Nanobody design against ribosomal protein bL25

The target is large ribosomal subunit protein bL25 from Eubacteriales, possibly a single domain of it.

Target sequence: MSIEAFKICTRCNSEKAQKIRRDGNVPGIIYGNHLESPIKIKLSLGTLSKLLKENTFGSIIPLELNGNRLLCIVKEIQKNNLGELIHVDFQNVSPSEIIKLKIPVNFVGEEALTSKNLILEIASPSLEFHGAATKIPDIIEVNVSDMGFEDKILAKDILVPDDVELITKPDTLLAVVNA

Starting nanobody: QVQLVESGGGLVQAGGSLRLSCAVSGRTLGISAMGWFRQAPGKEREFVATIDWVDGSTLYADSVKGRFTISRDTAKNMVFLQMNSLKIEDTALYYCAVAVFRRRGSYSDEAQYDYWGQGTQVTVSS

Backbone model:
Amino acid sequence: MSIEAFKICTRCNSEKAQKIRRDGNVPGIIYGNHLESPIKIKLSLGTLSKLLKENTFGSIIPLELNGNRLLCIVKEIQKNNLGELIHVDFQNVSPSEIIKLKIPVNFVGEEALTSKNLILEIASPSLEFHGAATKIPDIIEVNVSDMGFEDKILAKDILVPDDVELITKPDTLLAVVNA
Amino acid sequence: QVQLVESGGGLVQAGGSLRLSCAVSGRTLGISAMGWFRQAPGKEREFVATIDWVDGSTLYADSVKGRFTISRDTAKNMVFLQMNSLKIEDTALYYCAVAVFRRRGSYSDEAQYDYWGQGTQVTVSS
């Protein structure tokens, strides 16, 4: 766990996104219930790259803005066709704050299906949760190695801790095993 | 959402063996790991062993390494603890636990586990 904050800067409304990127920075935004209004920000590409390397989607990350510490999660990353980072969204949170967050589902164990001449067809690769920021995971892993032909995974089939609410409709199809 | 039922505990002489089982019923998709913890009378609960539900990798407390073996049956949603060369100090109430989410930290940390069984007693006599 990193205890040092990642430094970011405010940006003015007149700063063009392409100018920010030419200067070696990535434009972004911070929003959240504890903020009076969204904050337009920028940070160096090096800082953002380090942040993403050391943290996963959903991790609570300390940012430093104008000497003030903000706890944030990475809400969205935008890349261009060359894979270059062009924009980042942060959500400011408190550890006990009740938030809504869309979490990716990583299906693992597909090699066991392949050995049975089966494939996993993914319909919806994420689940949305409502709960305390510290209780929502950054990723959910679902082991599919023991599944058989025509088995389905619905949102309601996923085990979720008691203190987190699954928002995704229960009958939402996440994946199905086909031949 | 889930129930965990341990079995296989009992009274055994030092040097003997026992095999503990834990069955998970209810919703089981999303399990990331299962582990065993134990609590001797008057002591805090301590880590024994854990197995990653996805890749099968294991981690053992130093006190049981080489004597205990954890294994899993993902199709039956069971975890097992084979306990060999038992010592008097292995006497404890043994708990099965399930971790649902992958969180930062080690699976030796009981904070990683979301659901717990009632425990099964293991008593080792001299």
């Amino acid at each position: 766990m990193s205890i040092e904050a990642f430094k970011i800067c405010t940006r003015c409304n007149s700063e063009k996104a392409q100018k920010i990127r030419r200067d070696g920075n990535v434009p972004g935004i911070i929003y959240g219930n504890h903020l009076e209004s969204p904050i337009k920000i920028k940070l160096s590409l090096g800082t953002l790259s380090k942040l993403l390397k050391e943290n996963t989607f959903g991790s609570i990350i300390p940012l430093e803005l104008n000497g003030n510490r903000l706890l944030c999660i990475v809400k969205e990353i935008q890349k261009n066709n060359l894979g270059e980072l062009i924009h980042v969204d942060f959500q400011n949170v408190s550890p006990s704050e009740i938030i809504k967050l869309k979490i990716p589902v990583n299906f693992v164990g597909e090699e066991a299906l392949t050995s049975k001449n089966l494939i996993l067809e993914i319909a919806s690769p994420s689940l949305e949760f409502h709960g305390a920021a510290t209780k929502i995971p950054d990723i959910i892993e679902v082991n599919v190695s023991d599944m058989g032909f025509e088995d389905k995974i619905l949102a309601k089939d996923i085990l979720v801790p008691d203190d987190v609410e699954l928002i995704t409709k229960p009958d939402t199809l996440l994946a199905v095993v086909n031949a | 959402q889930v129930q965990l039922v341990e079995s296989g505990g009992g009274l055994v002489q030092a040097g003997g063996s026992l095999r503990l089982s834990c069955a998970v019923s209810g919703r089981t998709l999303g399990i990331s790991a299962m582990g065993w913890f134990r609590q001797a009378p008057g002591k805090e609960r301590e880590f024994v062993a854990t197995i990653d539900w996805v890749d099968g990798s294991t981690l053992y407390a130093d006190s049981v390494k080489g004597r205990f073996t954890i294994s899993r049956d993902t199709a039956k949603n069971m975890v097992f603890l084979q306990m060999n060369s038992l010592k008097i100090e292995d006497t404890a109430l043994y708990y099965c636990a399930v971790a649902v989410f992958r969180r930062r930290g080690s699976y030796s940390d009981e904070a990683q586990y979301d659901y717990w069984g009632q425990g099964t007693q293991v008593t080792v006599s001299s």

Numbering is sequential along each chain, not by an antibody scheme. All structures and changes in binding described here are computed, and none has been checked by experiment.

The starting nanobody sits mainly against the target's C-terminal region. Binder Val2, Arg27, Leu29, Val100 and Tyr115 gather around target Leu159, in an acidic and hydrophobic loop. In CDR3, Phe101 lies against target Pro137, Ile140 and Pro161, and Arg102 forms a salt bridge with target Glu141. Each design is built on, and compared with, the best one so far, called the template.

Design 1. R103E, in CDR3, is predicted to destabilize the complex strongly. Arg103 only grazes target Lys135 and Pro161, yet with glutamate the binder has no reliable placement. The reversed charge may be repelled by nearby target Asp138.

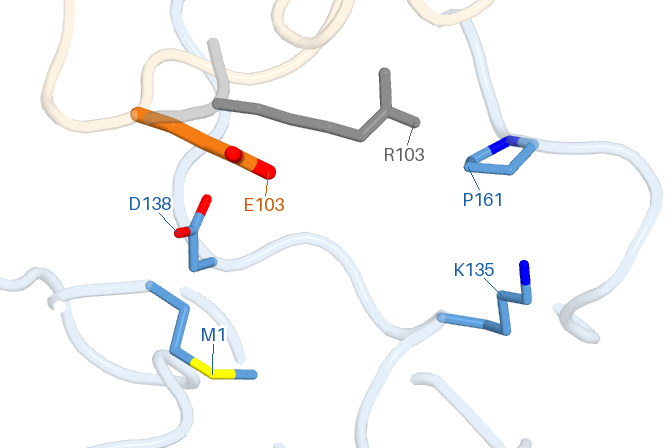
R103E near target Met1, Lys135, Asp138 and Pro161, with the old side chain in gray, the new one in orange and target residues in blue. Dashes in these pictures mark polar contacts in a single prediction; only those that persist from model to model count as bonds in the text.

Design 2. A99G, in CDR3, has a neutral predicted effect. Neither residue makes lasting contact with the target, so the lost methyl group seems to matter little. The template keeps alanine.

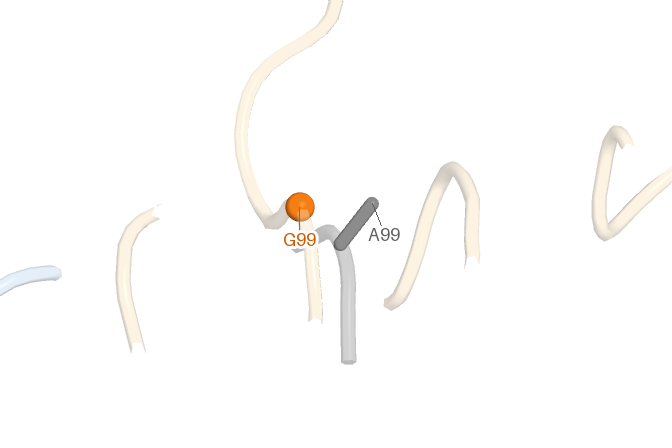
A99G, with no target residue close enough to draw.

Design 3. D55G, in CDR2, is predicted to leave stability about the same. It removes a negative charge, but neither residue engages the target consistently. The starting design remains the template.

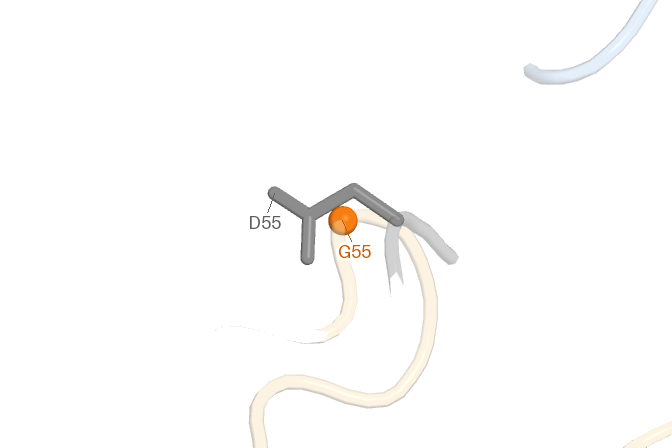
D55G, with no target residue within drawing range.

Design 4. L29I/W53P/Y115R has a large negative predicted effect, and the pose becomes uncertain. In the template, CDR1 Leu29 nestles against target Ile153, Asp157 and Ile158, the backbone of CDR2 Trp53 hydrogen-bonds to target Asn143, and CDR3 Tyr115 bonds to the target Val160 backbone. Altered branching, a proline-constrained backbone or the lost aromatic ring could each be responsible.

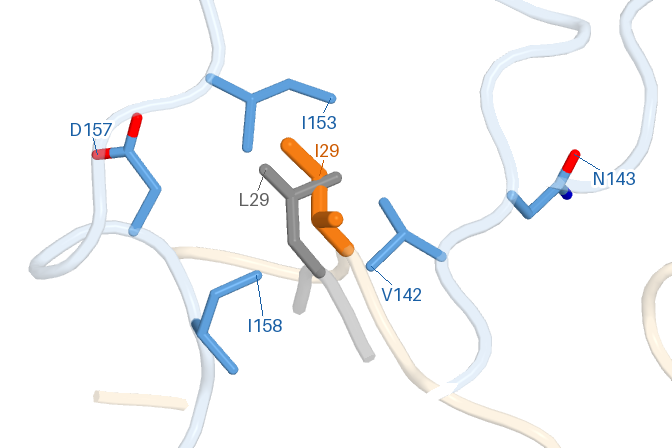
L29I with target Val142, Asn143, Ile153, Asp157 and Ile158.

Design 5. I31D, in CDR1, is predicted to destabilize the complex. Ile31 only brushes target Leu159, but the aspartate variant cannot be placed with confidence. A carboxylate probably fits poorly beside this hydrophobic surface and target Glu141.

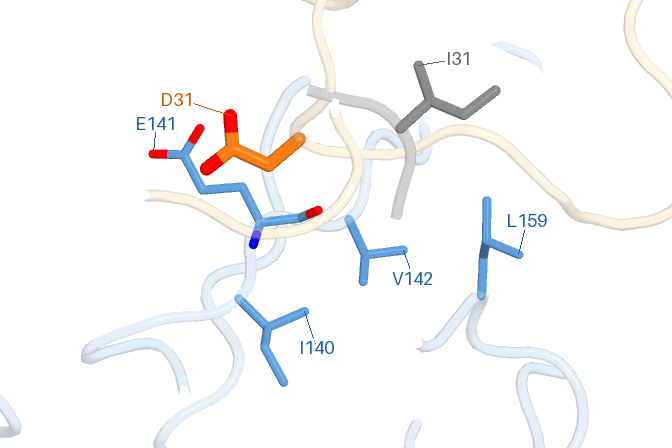
I31D laid onto the template's pose, near target Ile140, Glu141, Val142 and Leu159.

Design 6. For V100W/F101I/R104Y, all in CDR3, the predicted effect is strongly negative. Val100 had rested on target Leu159 and Pro161, Phe101 on the patch around target Pro137, and Arg104 on target Met1. No dependable pose remains. Tryptophan may be too bulky for the valine's place, but the three changes cannot be separated.

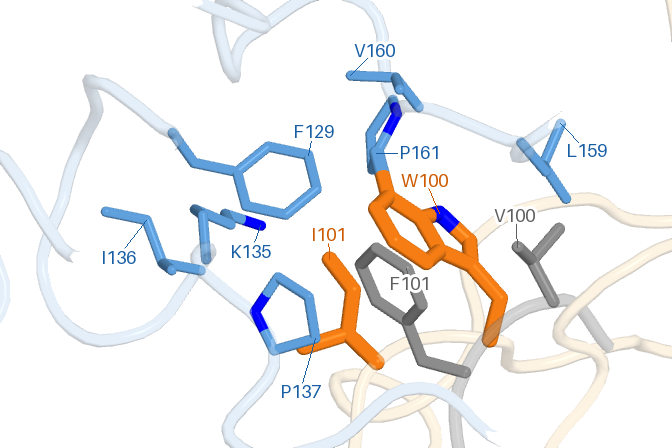
V100W and F101I among target Phe129, Lys135, Ile136, Pro137, Leu159, Val160 and Pro161.

Design 7. R103Y makes little predicted difference. Tyrosine skims target Asp138 instead of Lys135 and Pro161. Binder Phe101 loses contact with target Ile140, and binder Arg102 no longer lies against target Glu141. Position 103 apparently does not require a positive charge, though this change is not kept.

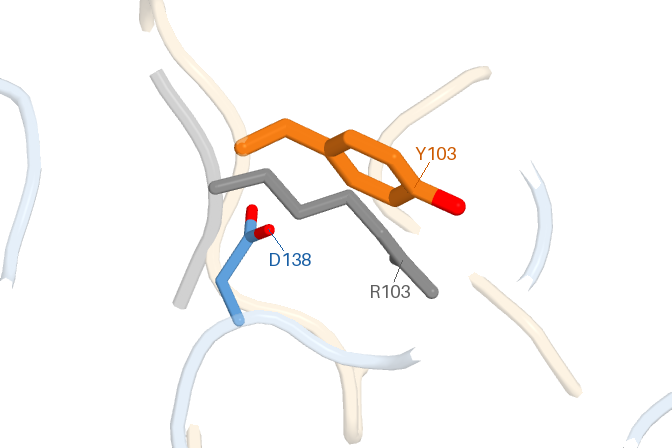
R103Y beside target Asp138, with the old binder laid onto the new pose.

Design 8. R103L is predicted to stabilize the complex. Where arginine made glancing contact, leucine settles against target Lys135 and Pro137, whose hydrocarbon portions plausibly suit it. Binder Phe101 also reaches target Val164, while Arg102 gives up its packing with target Glu141. This becomes the template.

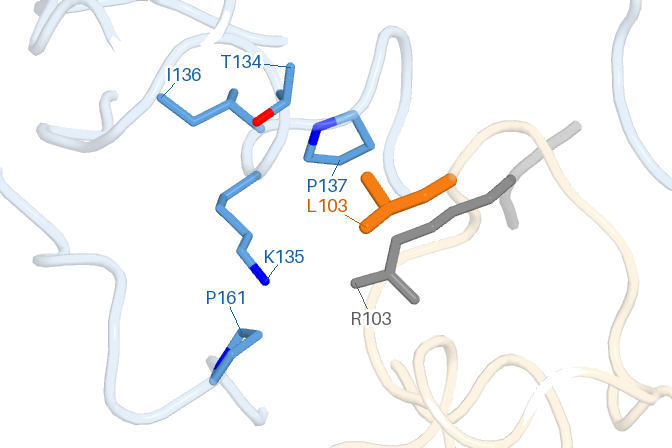
R103L with target Thr134, Lys135, Ile136, Pro137 and Pro161.

Design 9. L29V is predicted to destabilize the complex sharply, leaving the pose unresolved. In this template Leu29 sits among target Val142, Ile153, Asp157 and Ile158, and its backbone hydrogen-bonds to that of target Leu159. The shorter, beta-branched valine probably cannot fill the pocket while keeping that bond.

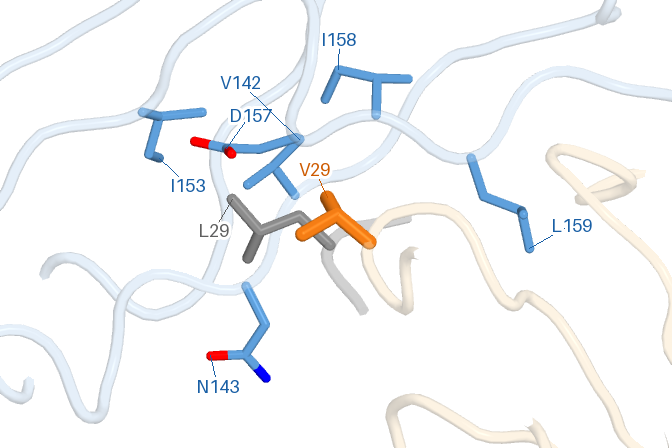
L29V among target Val142, Asn143, Ile153, Asp157, Ile158 and Leu159.

Design 10. V54I/F101G/D109S has a positive predicted effect. CDR2 Ile54 keeps the valine's contacts with target Val108 and Glu141, and CDR3 position 109 stays clear of the target. Gly101 gives up the ring's broad packing with target Phe129, Pro137, Ile140, Pro161 and Val164, leaving only light contact.

Its neighbor Arg102, however, now pairs backbone to backbone with target Asp138 and Ile139, while binder Tyr115 loses a hydrogen bond to target Asp162. Glycine may let CDR3 approach the target's main chain, although no design tests it alone. All three changes enter the template.

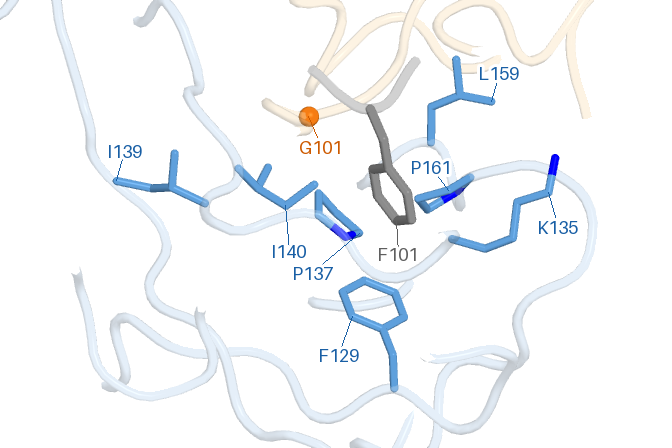
F101G with target Phe129, Lys135, Pro137, Ile139, Ile140, Leu159 and Pro161.

Design 11. L103R/R104H/D114G, all in CDR3, is predicted to stabilize the complex. The restored Arg103 keeps leucine's contact with target Pro137 and adds a hydrogen bond to the target Thr134 backbone. His104 retains the bond to target Asn55 that Arg104 makes in the template, adds one to the target Ile60 backbone and rests against target Pro62.

Gly114 loses the aspartate's contact with target Pro161 and its bond to the target Asp162 backbone. The new interactions at 103 and 104 plausibly outweigh that loss, and all three changes are carried forward.

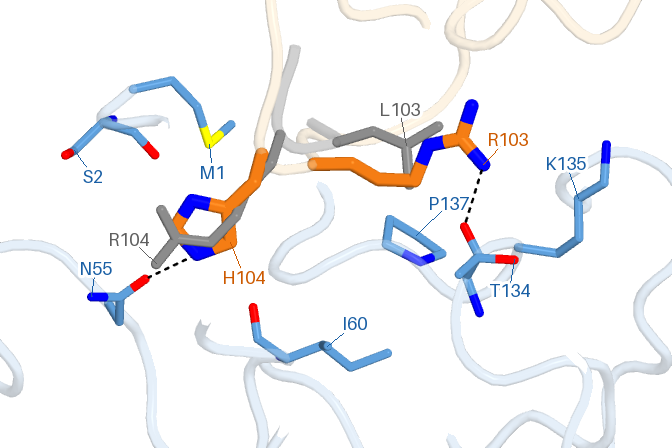
R104H and L103R with target Met1, Ser2, Asn55, Ile60, Thr134, Lys135 and Pro137.

Design 12. The predicted effect of L29F/G101A/R102Q is strongly negative. Phe29 keeps the backbone bond to target Leu159 and extends to target Met147, and Ala101 meets target Pro137. Gln102, though, loses the salt bridge to target Glu141 and the backbone pairing with target Asp138 and Ile139, and binder Arg103 lets go of target Thr134 and Pro137. The loosened CDR3 is the likelier cause, but no single change can be blamed.

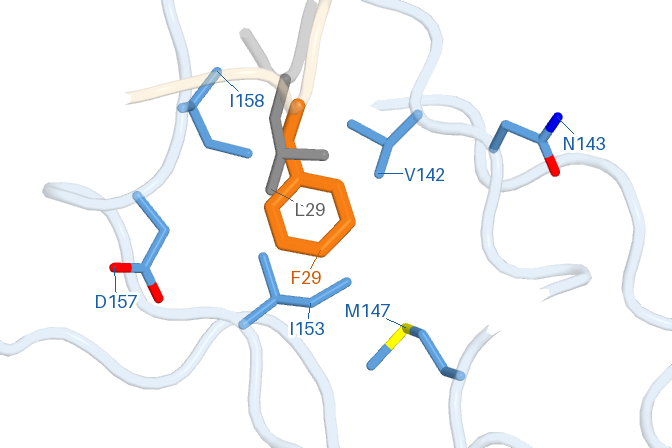
L29F among target Val142, Asn143, Met147, Ile153, Asp157 and Ile158.

Design 13. G114D, a reversion, is predicted to be about neutral. Aspartate regains contact with target Pro161 and its bond to the target Asp162 backbone, and binder Arg103 adds a bond to the target Lys135 backbone. These extra contacts bring no clear benefit, so Gly114 stays. The gain in design 11 therefore probably comes from positions 103 and 104.

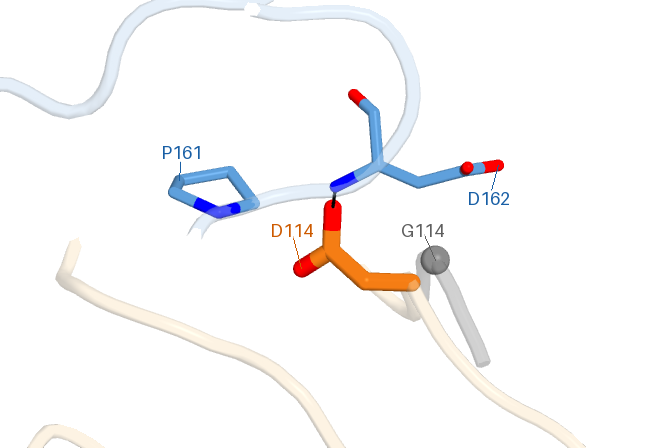
G114D next to target Pro161 and Asp162.

Design 14. R27E/G30R/H104W is predicted to destabilize the complex greatly, and no trustworthy pose emerges. In CDR1, glutamate cannot donate Arg27's hydrogen bond to the target Lys156 backbone, and Arg30 adds bulk where glycine skims target Ile140, Glu141 and Val142. Tryptophan may also be too large for His104's site by target Asn55 and Pro62. Any of these could contribute.

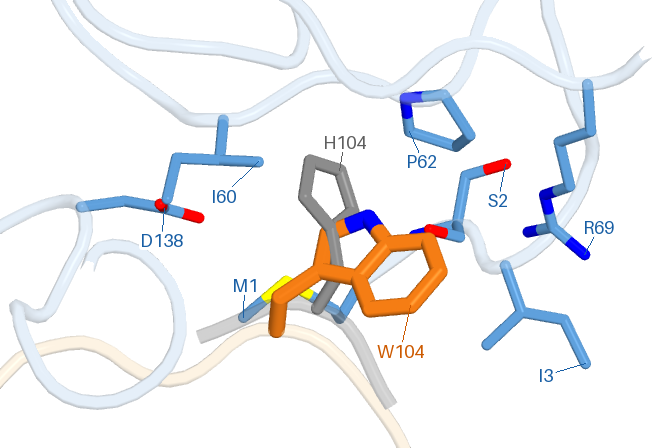
H104W laid onto the template's pose, near target Met1, Ser2, Ile3, Ile60, Pro62, Arg69 and Asp138.

Design 15. G30H alone has a large negative predicted effect, with the binder's placement again in doubt. Gly30 lies right beside the target strand from Ile140 to Val142. There may be no room for a large side chain, or CDR1 may need glycine's backbone freedom. Either explanation would also apply to Arg30 in design 14.

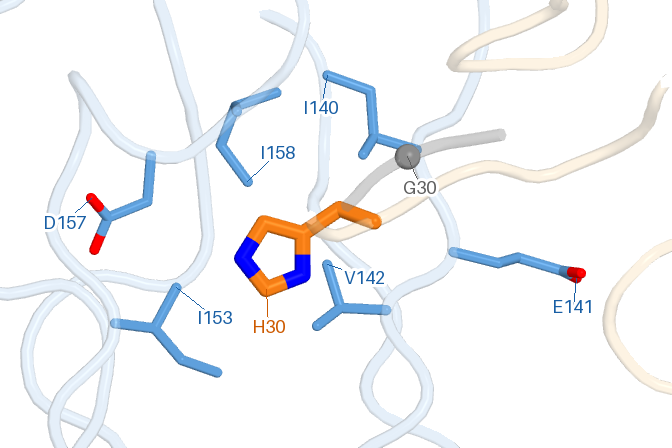
G30H with target Ile140, Glu141, Val142, Ile153, Asp157 and Ile158.

Design 16. L29Y/R102I/Y115D is predicted to destabilize the complex severely, and its pose is undetermined. Tyrosine brings a hydroxyl to Leu29's largely hydrophobic pocket, and isoleucine cannot form Arg102's salt bridge with target Glu141. Aspartate replaces the Tyr115 ring, which lay against target Leu159 and Asp162, with a charge that Asp162 may repel. Their separate contributions are unknown.

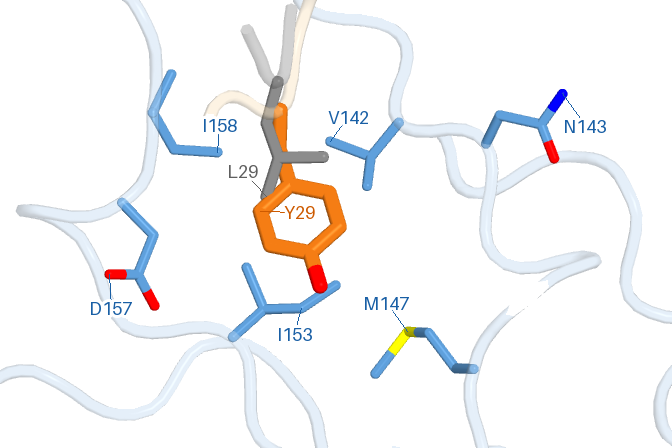
L29Y among target Val142, Asn143, Met147, Ile153, Asp157 and Ile158.

The best overall is design 11, which differs from the start by V54I/F101G/R104H/D109S/D114G. It is predicted to form a much more stable complex than the starting nanobody, and its interface is modelled with confidence.

Final nanobody: QVQLVESGGGLVQAGGSLRLSCAVSGRTLGISAMGWFRQAPGKEREFVATIDWIDGSTLYADSVKGRFTISRDTAKNMVFLQMNSLKIEDTALYYCAVAVGRRHGSYSSEAQYGYWGQGTQVTVSS

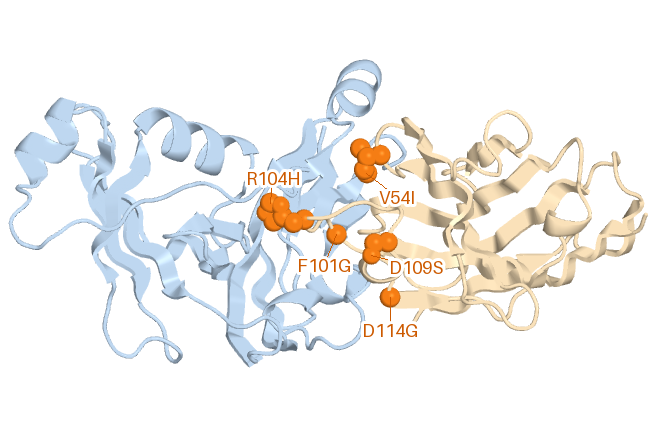
The whole final complex, with the target in pale blue, the binder in pale orange and side chains that differ from the start as orange spheres.

The predictions favor a binder that combines hydrophobic packing with hydrogen bonds to this target's exposed backbone. Around target Leu159, they favor leucine at binder position 29, glycine at 30 and the hydrophobic Ile31. Arg27, Val100 and Tyr115 complete this patch and are worth keeping, though they were only changed in combination.

Along target Asp138 to Glu141, the favored arrangement is Gly101 followed by Arg102, which supplies both backbone pairing and a salt bridge. Position 103 suits arginine or leucine against target Pro137, and histidine at 104 bridges target Asn55, Ile60 and Pro62. Binder positions 55, 99 and 114 appear tolerant of the changes tried.

The predictions argue against acidic side chains at binder positions 31 and 103, valine at 29 and bulk at 30. Every design that replaces Leu29, Arg102 or Tyr115 has a much weaker predicted complex, so these are best left in place.